Designing an antibody Fv against a bacterial HMA domain-containing protein

Target, a bacterial HMA domain-containing protein (residues unprefixed): MKKAVFKILDMHCTACAMNIDFELEDIEGVKQVKTNYAKAQTEVEYNPNLINEEKIIDAIKKAGYTSTPLKSN

Starting Fv (H: heavy, L: light, each numbered sequentially): VH: QVQLVQSGAEVKKPGASVKVSCKASGYTFDDFYLHWVRQAPGQGLEWMGRINTYNGDTKYAPRLQDRVTMTRDTSTSTVYMELSSLRSEDTAVYYCARGSHTEDKYYWGQGTTVTVSS VL: DVVMTQSPLSLPVTLGQPASISCKSSQSLLHSNGNSGLHWFQQRPGQSPRRLIYKVSNRDSGVPDRFSGSGSGTDFTLKISRVEAEDVGVYYCMQRGTYPLTFGQGTRLEIK

Modelled complex:
């Protein structure tokens, strides 16, 4: 499993965090997701054989938000 | 093929507990959250909660959180829902459901009838 | 909790005619670029529910194109352009924008 943190560049409401979490929870290979509104960051633990950072960024974009990686392990 | 197979019907008395199982097959068990939804006779659907099958983390409906416990067993690919202090209004069909990709289907178990009567 | 209110609760329809089901939420569901978590489910008699429409207007795979969803804010609609006999059942909207997830009361569609 990998962990990655994404900065959410246009986070502007508390509902934004929950929408991101709901969008990512449905993706095959996403093991854990937690979005912190105050930090505008989404932490994802995922199976790298099924999904990657680019696909996670695309899913966050489908939720309506632009993101960029901050760190991964 | 994705299947969710639930345990059989139960008849319980008020104050008892019930534990319903949901055995998953046809996919990687810990890649998807599982939800529980119930339906009282002649009534609509009520979301009870969901479990992260990877780490066991749960979210419960606030109306039920003092009485509901969801667990999973990764070795048998099975999720359990236990509801305690049963009341007659808990009489319902209980469904497990797998979350899905945005473009995929939800998958539902066949339902488990729980009857609570004195 | 977000209350989802459906209308009508009972919908008798002549075969081949259109049907329309309204769903209203007690607070605005976040809307833009498909990020309103408003879904529609069908439950045929004696069966488990199945999802028809996700995120307002997107049909699940295998759902006929006579089903369509629309709406924004607090007002959402499921339409069936031409009702067929297999469409008999109960239709539920559900919001997935905040916990707890909540369903509408259901709309029973029957052929008259």
């Amino acid at each position: 499993m990998k962990k990655a943190v994404f900065k959410i560049l246009d986070m502007h409401c508390t509902a934004c965090a929950m929408n991101i979490d709901f969008e990512l929870e449905d993706i095959e290979g996403v093991k854990q997701v937690k979005t912190n509104y105050a930090k505008a960051q989404t932490e994802v633990e995922y199976n790298p054989n099924l999904i990657n950072e680019e696909k996670i960024i695309d899913a966050i974009k489908k939720a309506g938000y632009t993101s960029t990686p901050l760190k991964s392990n | 093929q994705v299947q969710l197979v639930q345990s059989g019907a139960e008849v319980k008395k008020p104050g008892a507990s019930v534990k319903v199982s949901c055995k998953a097959s046809g996919y990687t068990f810990d890649d998807f959250y599982l939800h529980w939804v119930r339906q009282a006779p002649g009534q609509g659907l009520e979301w009870m909660g969901r479990i992260n099958t990877y780490n066991g983390d749960t979210k419960y409906a606030p109306r039920l959180q003092d009485r509901v416990t969801m667990t999973r067993d990764t070795s048998t690919s099975t999720v359990y829902m236990e509801l305690s202090s049963l009341r007659s209004e808990d009489t319902a069909v209980y469904y497990c459901a797998r979350g899905s990709h945005t473009e995929d289907k939800y998958y539902w178990g066949q339902g488990t009838t729980v009857t609570v009567s004195s | 909790d977000v209350v989802m209110t459906q209308s009508p609760l009972s919908l008798p329809v002549t075969l081949g005619q259109p049907a329309s089901i309204s769903c209203k939420s007690s607070q605005s569901l976040l809307h833009s670029n498909g990020n309103s978590g408003l879904h529609w489910f069908q439950q045929r008699p004696g069966q488990s529910p199945r999802r028809l429409i996700y995120k307002v207007s997107n049909r699940d795979s295998g759902v006929p194109d006579r089903f369509s969803g629309s709406g924004s804010g607090t007002d959402f609609t499921l339409k069936i352009s031409r009702v067929e006999a297999e469409d008999v059942g109960v239709y539920y909207c559900m919001q997935r924008g905040t916990y707890p997830l909540t369903f509408g009361q259901g709309t029973r569609l029957e052929i008259k």

All structures and outcomes here were predicted by computer, and none was measured in an experiment.

1. With H:Asp31→Leu and L:Arg96→Val, the modelled interaction got much weaker. In the parent, H:Asp31 formed a salt bridge with target Lys31, while L:Arg96 lay against Phe22 and paired with Glu25 and Asp26. The mutant could not be placed reliably. Neither hydrophobic replacement can form a salt bridge, which probably explains the loss.

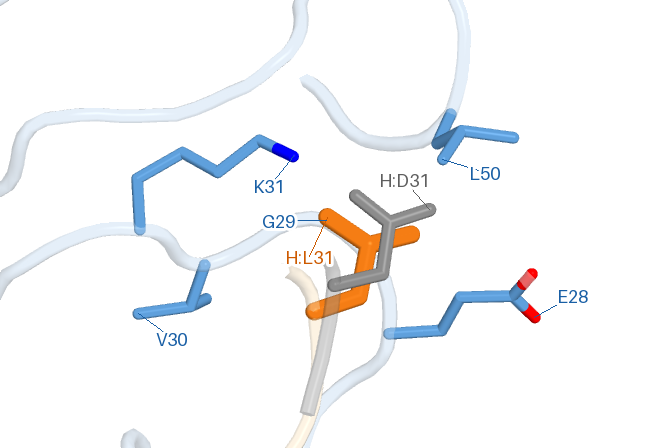
H:Asp31→Leu on the parent's pose near Glu28 and Lys31, with the old side chain gray, the new one orange and target residues blue. These views use one predicted model apiece and draw its polar contacts as dashes; a bond that most other predictions lack is treated as absent in the text.

2. H:Asp31→Tyr, H:Phe32→His and H:Thr102→Arg were predicted to be deleterious. H:Tyr31 touched Glu28, Lys31 and Leu50 and hydrogen-bonded to Asn47, but gave up the salt bridge, and H:His32 lost the phenylalanine's contact with Glu28. H:Arg102 paired with Glu23 while also approaching the positive Lys62. The new contacts apparently did not cover these costs.

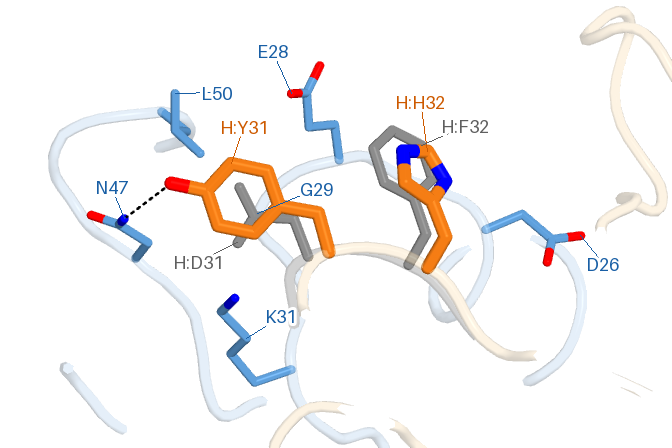
H:Asp31→Tyr and H:Phe32→His with target Glu28, Lys31, Asn47 and Leu50.

3. H:His101→Gln, L:Asn33→Asp and L:Asn35→Lys made binding less likely, by the model. H:His101 had a backbone-to-backbone hydrogen bond with Asp26 and rested on Ile27 and Glu28, whereas the glutamine here only leaned on Asp26. The light-chain changes removed faint contacts with Lys62 and Ala63, and neither new charge found a steady partner. Either chain could have been responsible.

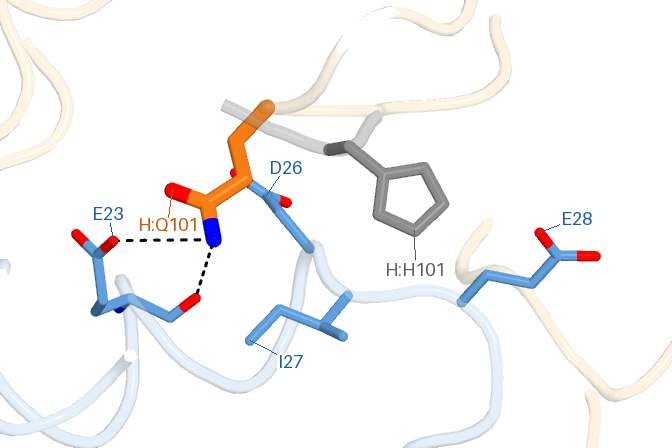
H:His101→Gln beside target Asp26, Ile27 and Glu28.

4. The mutant carrying H:Tyr54→Val, H:Asn55→Trp, H:His101→Arg and L:Arg96→Phe was predicted to bind far more weakly. In the parent, H:Tyr54 lay against Met1, Lys31 and Glu45 and hydrogen-bonded to the last, while H:Asn55 bonded to Gln32. No dependable pose emerged. Removing those polar groups along with the L:Arg96 salt bridges probably stripped away too many anchors.

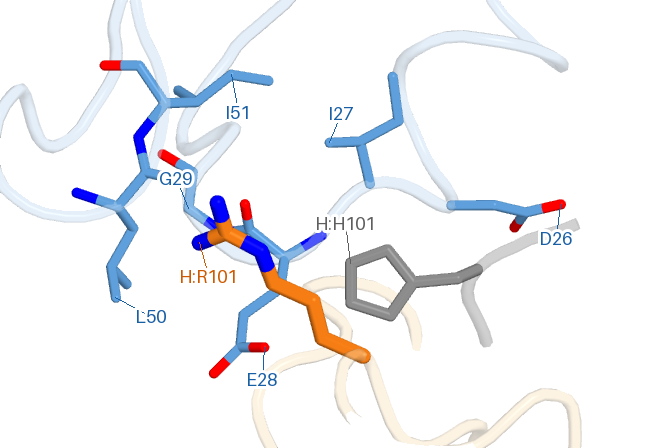
H:His101→Arg on the parent's pose, near target Asp26, Ile27 and Glu28.

5. H:Asp31→Arg with H:His101→Arg made the modelled interaction much weaker, leaving the binding geometry uncertain. Both original residues sat near the acidic Glu28, which might seem to invite arginine. However, H:Asp31 also paired with Lys31, so reversing its charge may have turned attraction into repulsion.

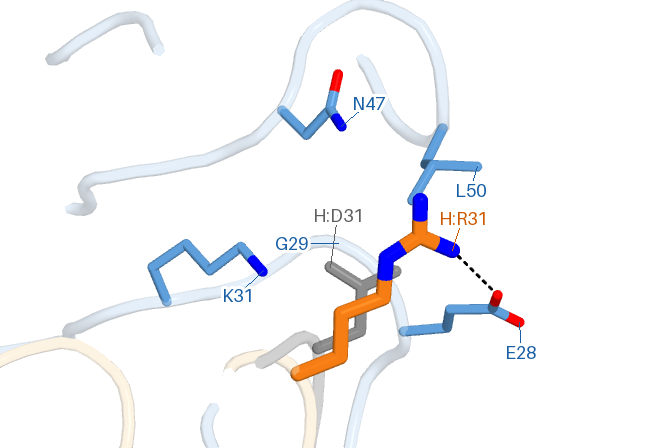
H:Asp31→Arg with target Glu28, Lys31 and Asn47.

6. Together, H:Phe32→Asn, H:Asn55→Ser and L:Arg96→Trp were predicted to be strongly deleterious. The complex was too uncertain to show new contacts. The smaller heavy-chain residues may have fallen short of Glu28 and Gln32, and although tryptophan could in principle stack on Phe22, it offers Glu25 and Asp26 no positive charge.

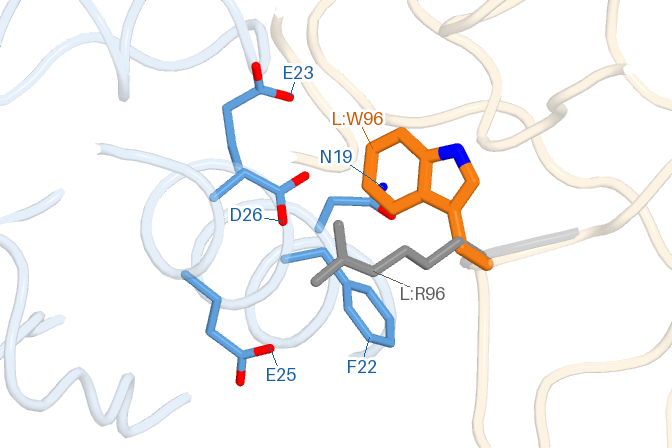
L:Arg96→Trp on the parent's pose, beside target Phe22, Glu25 and Asp26.

7. After H:Thr102→Ala, L:Arg96→Lys, L:Gly97→Arg and L:Leu101→Asp, the Fv was far less likely to bind, by the model, and had no trustworthy pose. Lysine preserved the charge at L:96. However, L:Gly97 had grazed Met18, Asn19 and Phe22, where arginine might not fit, and L:Leu101 had given Phe22 a hydrophobic neighbour that aspartate cannot imitate. The individual effects could not be separated.

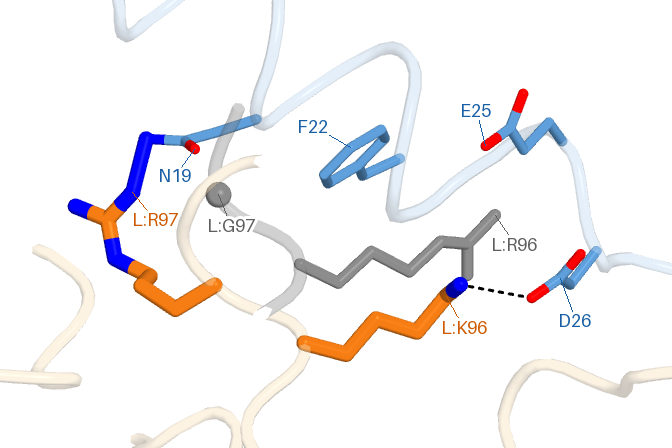
L:Arg96→Lys and L:Gly97→Arg with target Asn19, Phe22, Glu25 and Asp26.

8. H:His101→Tyr and L:Asn35→Ile weakened the modelled interaction. The tyrosine settled against Glu23, giving up the histidine's backbone bond to Asp26 and its contacts with Ile27 and Glu28. L:Ile35 only brushed Lys62 and Ala63. Contacts with Met1 and Met18 also disappeared elsewhere, suggesting that the Fv had shifted.

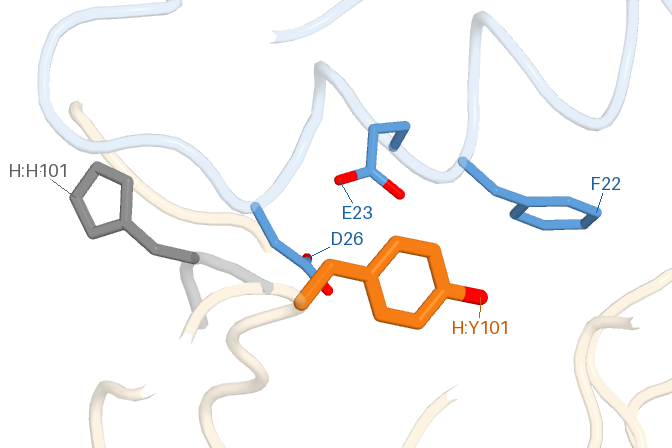
H:His101→Tyr near target Phe22, Glu23 and Asp26, with the parent laid onto the mutant's pose.

9. For H:Phe32→Tyr, L:Leu30→Asp, L:Asn35→Tyr and L:Arg96→Pro, the prediction was much weaker binding, with no reliable placement on the target. Proline cannot replace the arginine's salt bridges to Glu25 and Asp26 and may also distort CDR-L3. That made it the likeliest cause, though it was not tested alone.

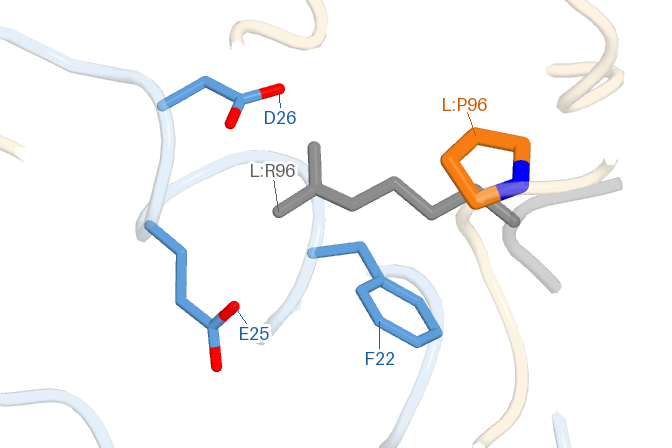
L:Arg96→Pro on the parent's pose, facing target Phe22, Glu25 and Asp26.

10. With L:His31→Tyr and L:Ser32→Gly, the modelled interaction got stronger. Neither original residue had held a steady contact. Now the tyrosine rested on Asn19 in a target helix, and the glycine backbone hydrogen-bonded to Tyr65, although L:Thr98 left Met18. The larger ring and more flexible backbone may have helped CDR-L1 reach the surface. This mutant became the parent.

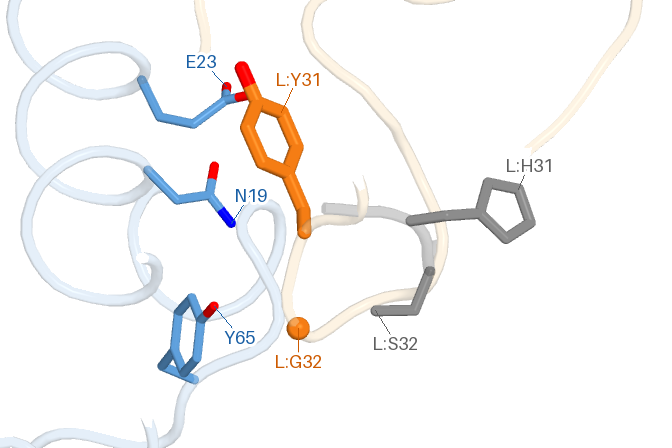
L:His31→Tyr and L:Ser32→Gly near target Asn19 and Tyr65, with the earlier binder laid onto the new pose.

11. H:Asp31→Gln, L:Tyr31→Gln and L:Arg96→Val were predicted to be highly deleterious. H:Gln31 touched Glu28 and bonded to the Gly29 backbone, and L:Gln31 still reached Asn19, but L:Val96 hardly met Phe22. The salt bridges from the changed positions to Lys31, Glu25 and Asp26 were gone, and neutral contacts seemed a poor substitute.

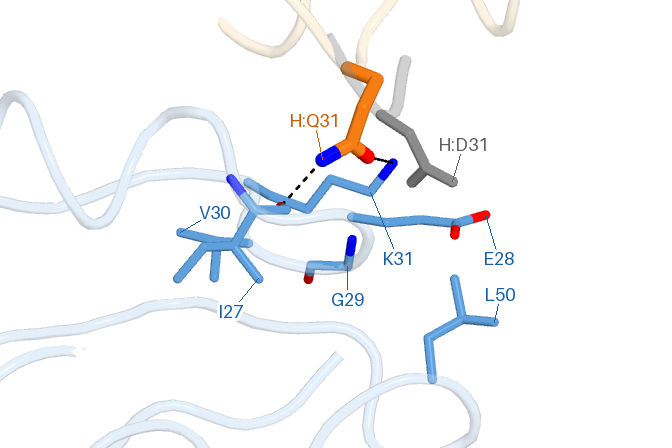
H:Asp31→Gln beside target Glu28, Gly29 and Lys31.

12. H:Tyr33→Leu, H:His101→Gln and L:Arg96→Lys made binding more likely, by the model, and were carried forward. H:Leu33 stayed against Glu25, and L:Lys96 kept both the Phe22 contact and the salt bridges to Glu25 and Asp26. H:Gln101 traded the histidine's contacts along Asp26 to Glu28 for Phe22, while H:Asp31 gained a bond to the Gly29 backbone. These contacts did not clearly explain the gain. The glutamine and lysine had each appeared in a weaker mutant, so a losing combination need not condemn every change in it.

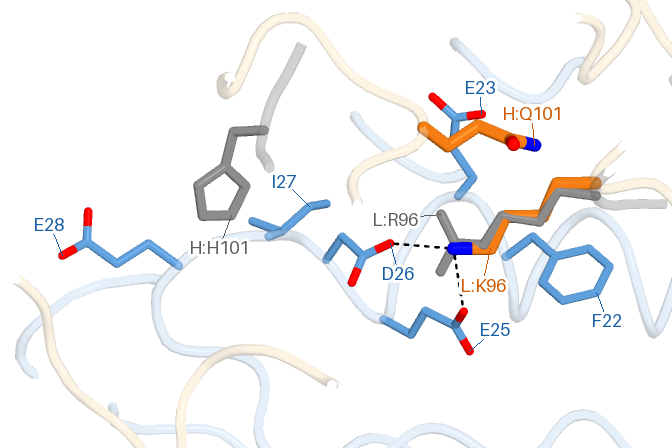
L:Arg96→Lys and H:His101→Gln with target Phe22, Glu25, Asp26 and Glu28.

13. The combination of H:Gly99→Ala, H:Ser100→Asn, H:Asp104→Ala and L:Asn33→Gln was predicted to be beneficial and became the parent. H:Ala99 made firmer contact with Asp26 than glycine had, and removing H:Asp104 may have eased repulsion from that same acid. H:Asn100 remained marginal, while L:Gln33 kept only Gly64 among the asparagine's partners. Elsewhere, H:Gln101 gained a backbone bond with Asp26 and H:Asn52 bonded to Gln32. A better seated CDR-H3 was one plausible explanation.

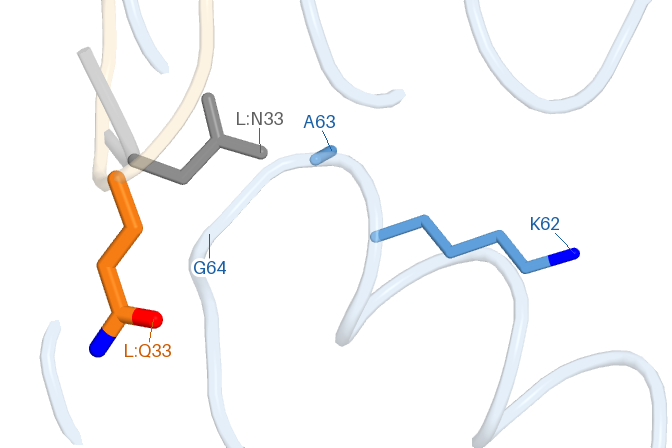
L:Asn33→Gln beside target Lys62, Ala63 and Gly64.

14. H:Asp30→Trp plus L:Tyr99→Arg left the modelled interaction much weaker. Tryptophan replaced a salt bridge to Lys31 with a backbone hydrogen bond. The arginine kept the tyrosine's contact with Phe22 but lost Met18, and its charge probably suited that hydrophobic patch poorly. L:Lys96 also lost its bridge to Glu25, although H:Arg50 gained one.

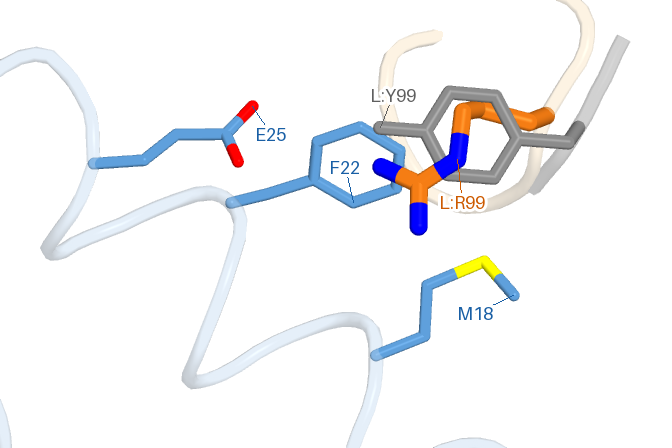
L:Tyr99→Arg with target Met18, Phe22 and Glu25.

15. A mutant with H:Gln101→Val, L:Tyr31→Val, L:Gln33→Gly and L:Tyr99→Trp was less likely to bind, by the model. The changed positions mostly kept their partners, though L:Gly33 only skimmed Ala63 and Gly64. The cost may have been indirect, since H:Asn52 lost its bond to Gln32 and H:Thr102 let go of Glu28.

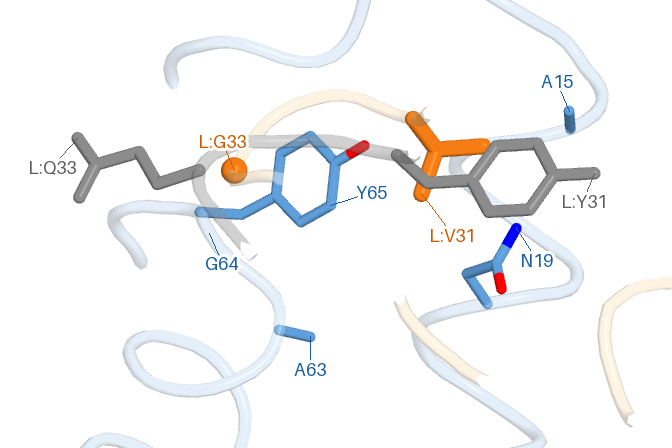
L:Tyr31→Val and L:Gln33→Gly near target Ala15, Asn19, Ala63 and Gly64.

16. H:Ala99→His, H:Gln101→Lys and L:Tyr31→Gln were predicted to be deleterious. H:His99 added a hydrogen bond to Asp26, and H:Lys101 kept the backbone bond while reaching Glu23 and Ile27. Against that, L:Gln31 held Asn19 but lost Ala15, and H:Asn52 no longer bonded to Gln32. With gains as well as losses, the contacts did not settle the cause.

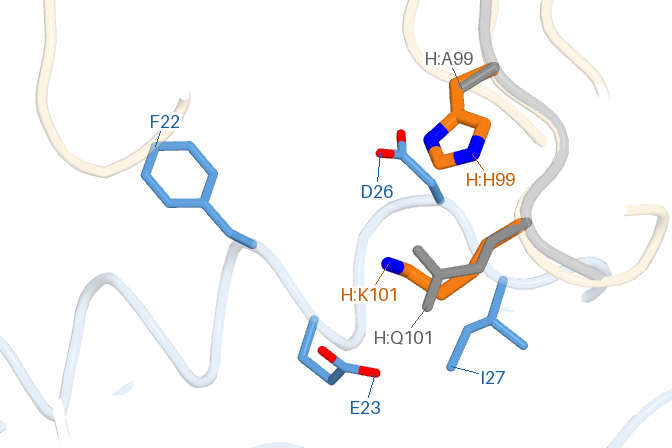
H:Gln101→Lys and H:Ala99→His with target Glu23, Asp26 and Ile27.

17. With L:Tyr31→Leu, L:Gln33→Phe and L:Lys96→Arg, the modelled interaction got far weaker. Leucine still met Ala15 and Asn19, phenylalanine met Gly64, and arginine retained Phe22 and the bridges to Glu25 and Asp26. Elsewhere, H:Thr102 stopped resting on Glu28 and L:Leu101 reached Phe22. Such small differences did not account for so large a drop.

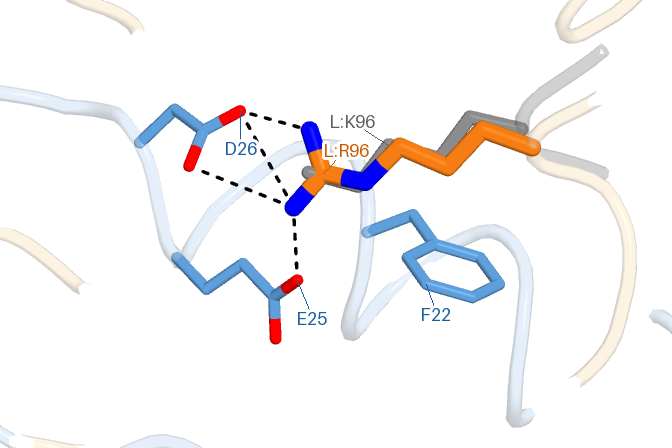
L:Lys96→Arg facing target Phe22, Glu25 and Asp26.

18. H:Thr28→Phe, H:Asp31→Lys, H:Phe32→His and H:Leu33→Thr made binding much less likely, by the model. H:Phe28 stayed peripheral and H:Thr33 still touched Glu25. However, H:Lys31 could not pair with target Lys31, H:His32 came away from Glu28, and H:Asn52 lost Gln32. The charge reversal probably contributed, in line with the other replacements of H:Asp31.

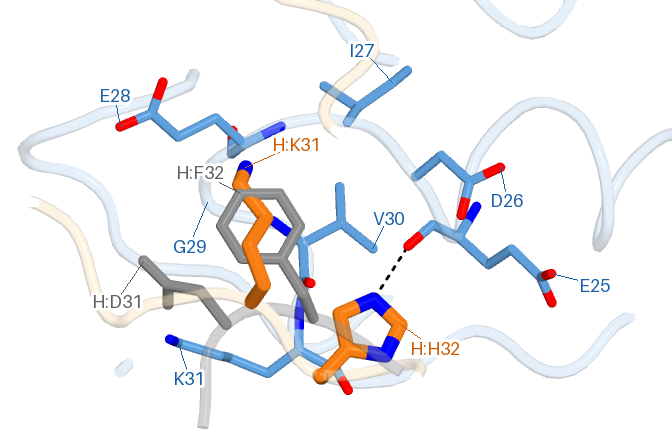
H:Asp31→Lys and H:Phe32→His with target Glu25, Glu28, Gly29 and Lys31.

The best design was mutant 13, which combined the changes from mutants 10, 12 and 13 and was predicted to bind far better than the starting Fv, with a confidently modelled interface.

Its sequence: VH: QVQLVQSGAEVKKPGASVKVSCKASGYTFDDFLLHWVRQAPGQGLEWMGRINTYNGDTKYAPRLQDRVTMTRDTSTSTVYMELSSLRSEDTAVYYCARANQTEAKYYWGQGTTVTVSS VL: DVVMTQSPLSLPVTLGQPASISCKSSQSLLYGQGNSGLHWFQQRPGQSPRRLIYKVSNRDSGVPDRFSGSGSGTDFTLKISRVEAEDVGVYYCMQKGTYPLTFGQGTRLEIK

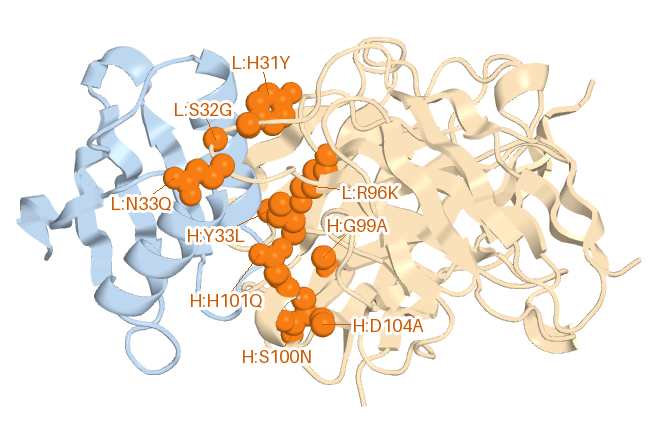
The whole final complex, with the target pale blue, the binder pale orange and side chains that differ from the start as orange spheres.

As for what this target wants, every mutant carried several changes, so preferences at single positions remain inferences. Most clearly, the predictions favored a long, positive side chain at L:96, able to lie along Phe22 and pair with Glu25 and Asp26. The best design used lysine there, with L:Lys55 meeting the nearby Glu23. They also favored aspartates at H:30 and H:31 for target Lys31, despite the closeness of Glu28.

Around those charges, the favored design placed aromatic rings at L:99 against Met18 and Phe22, at L:31 against Ala15 and Asn19, and at H:32 against Glu28, with H:Leu33 on Glu25. H:Asn52 and H:Asn55 hydrogen-bonded to Gln32, H:Tyr54 to Glu45, and the L:Gly32 backbone to Tyr65. CDR-H3 held Asp26 through the small H:Ala99 and the H:Gln101 backbone, and Glu28 through H:Thr102.

The predictions argued against uncharged residues at L:96, replacing either CDR-H1 aspartate, and putting charges in place of L:Tyr99 or L:Leu101 beside Phe22. Adding positive residues simply because the surface was acidic did not pay off in the combinations tried.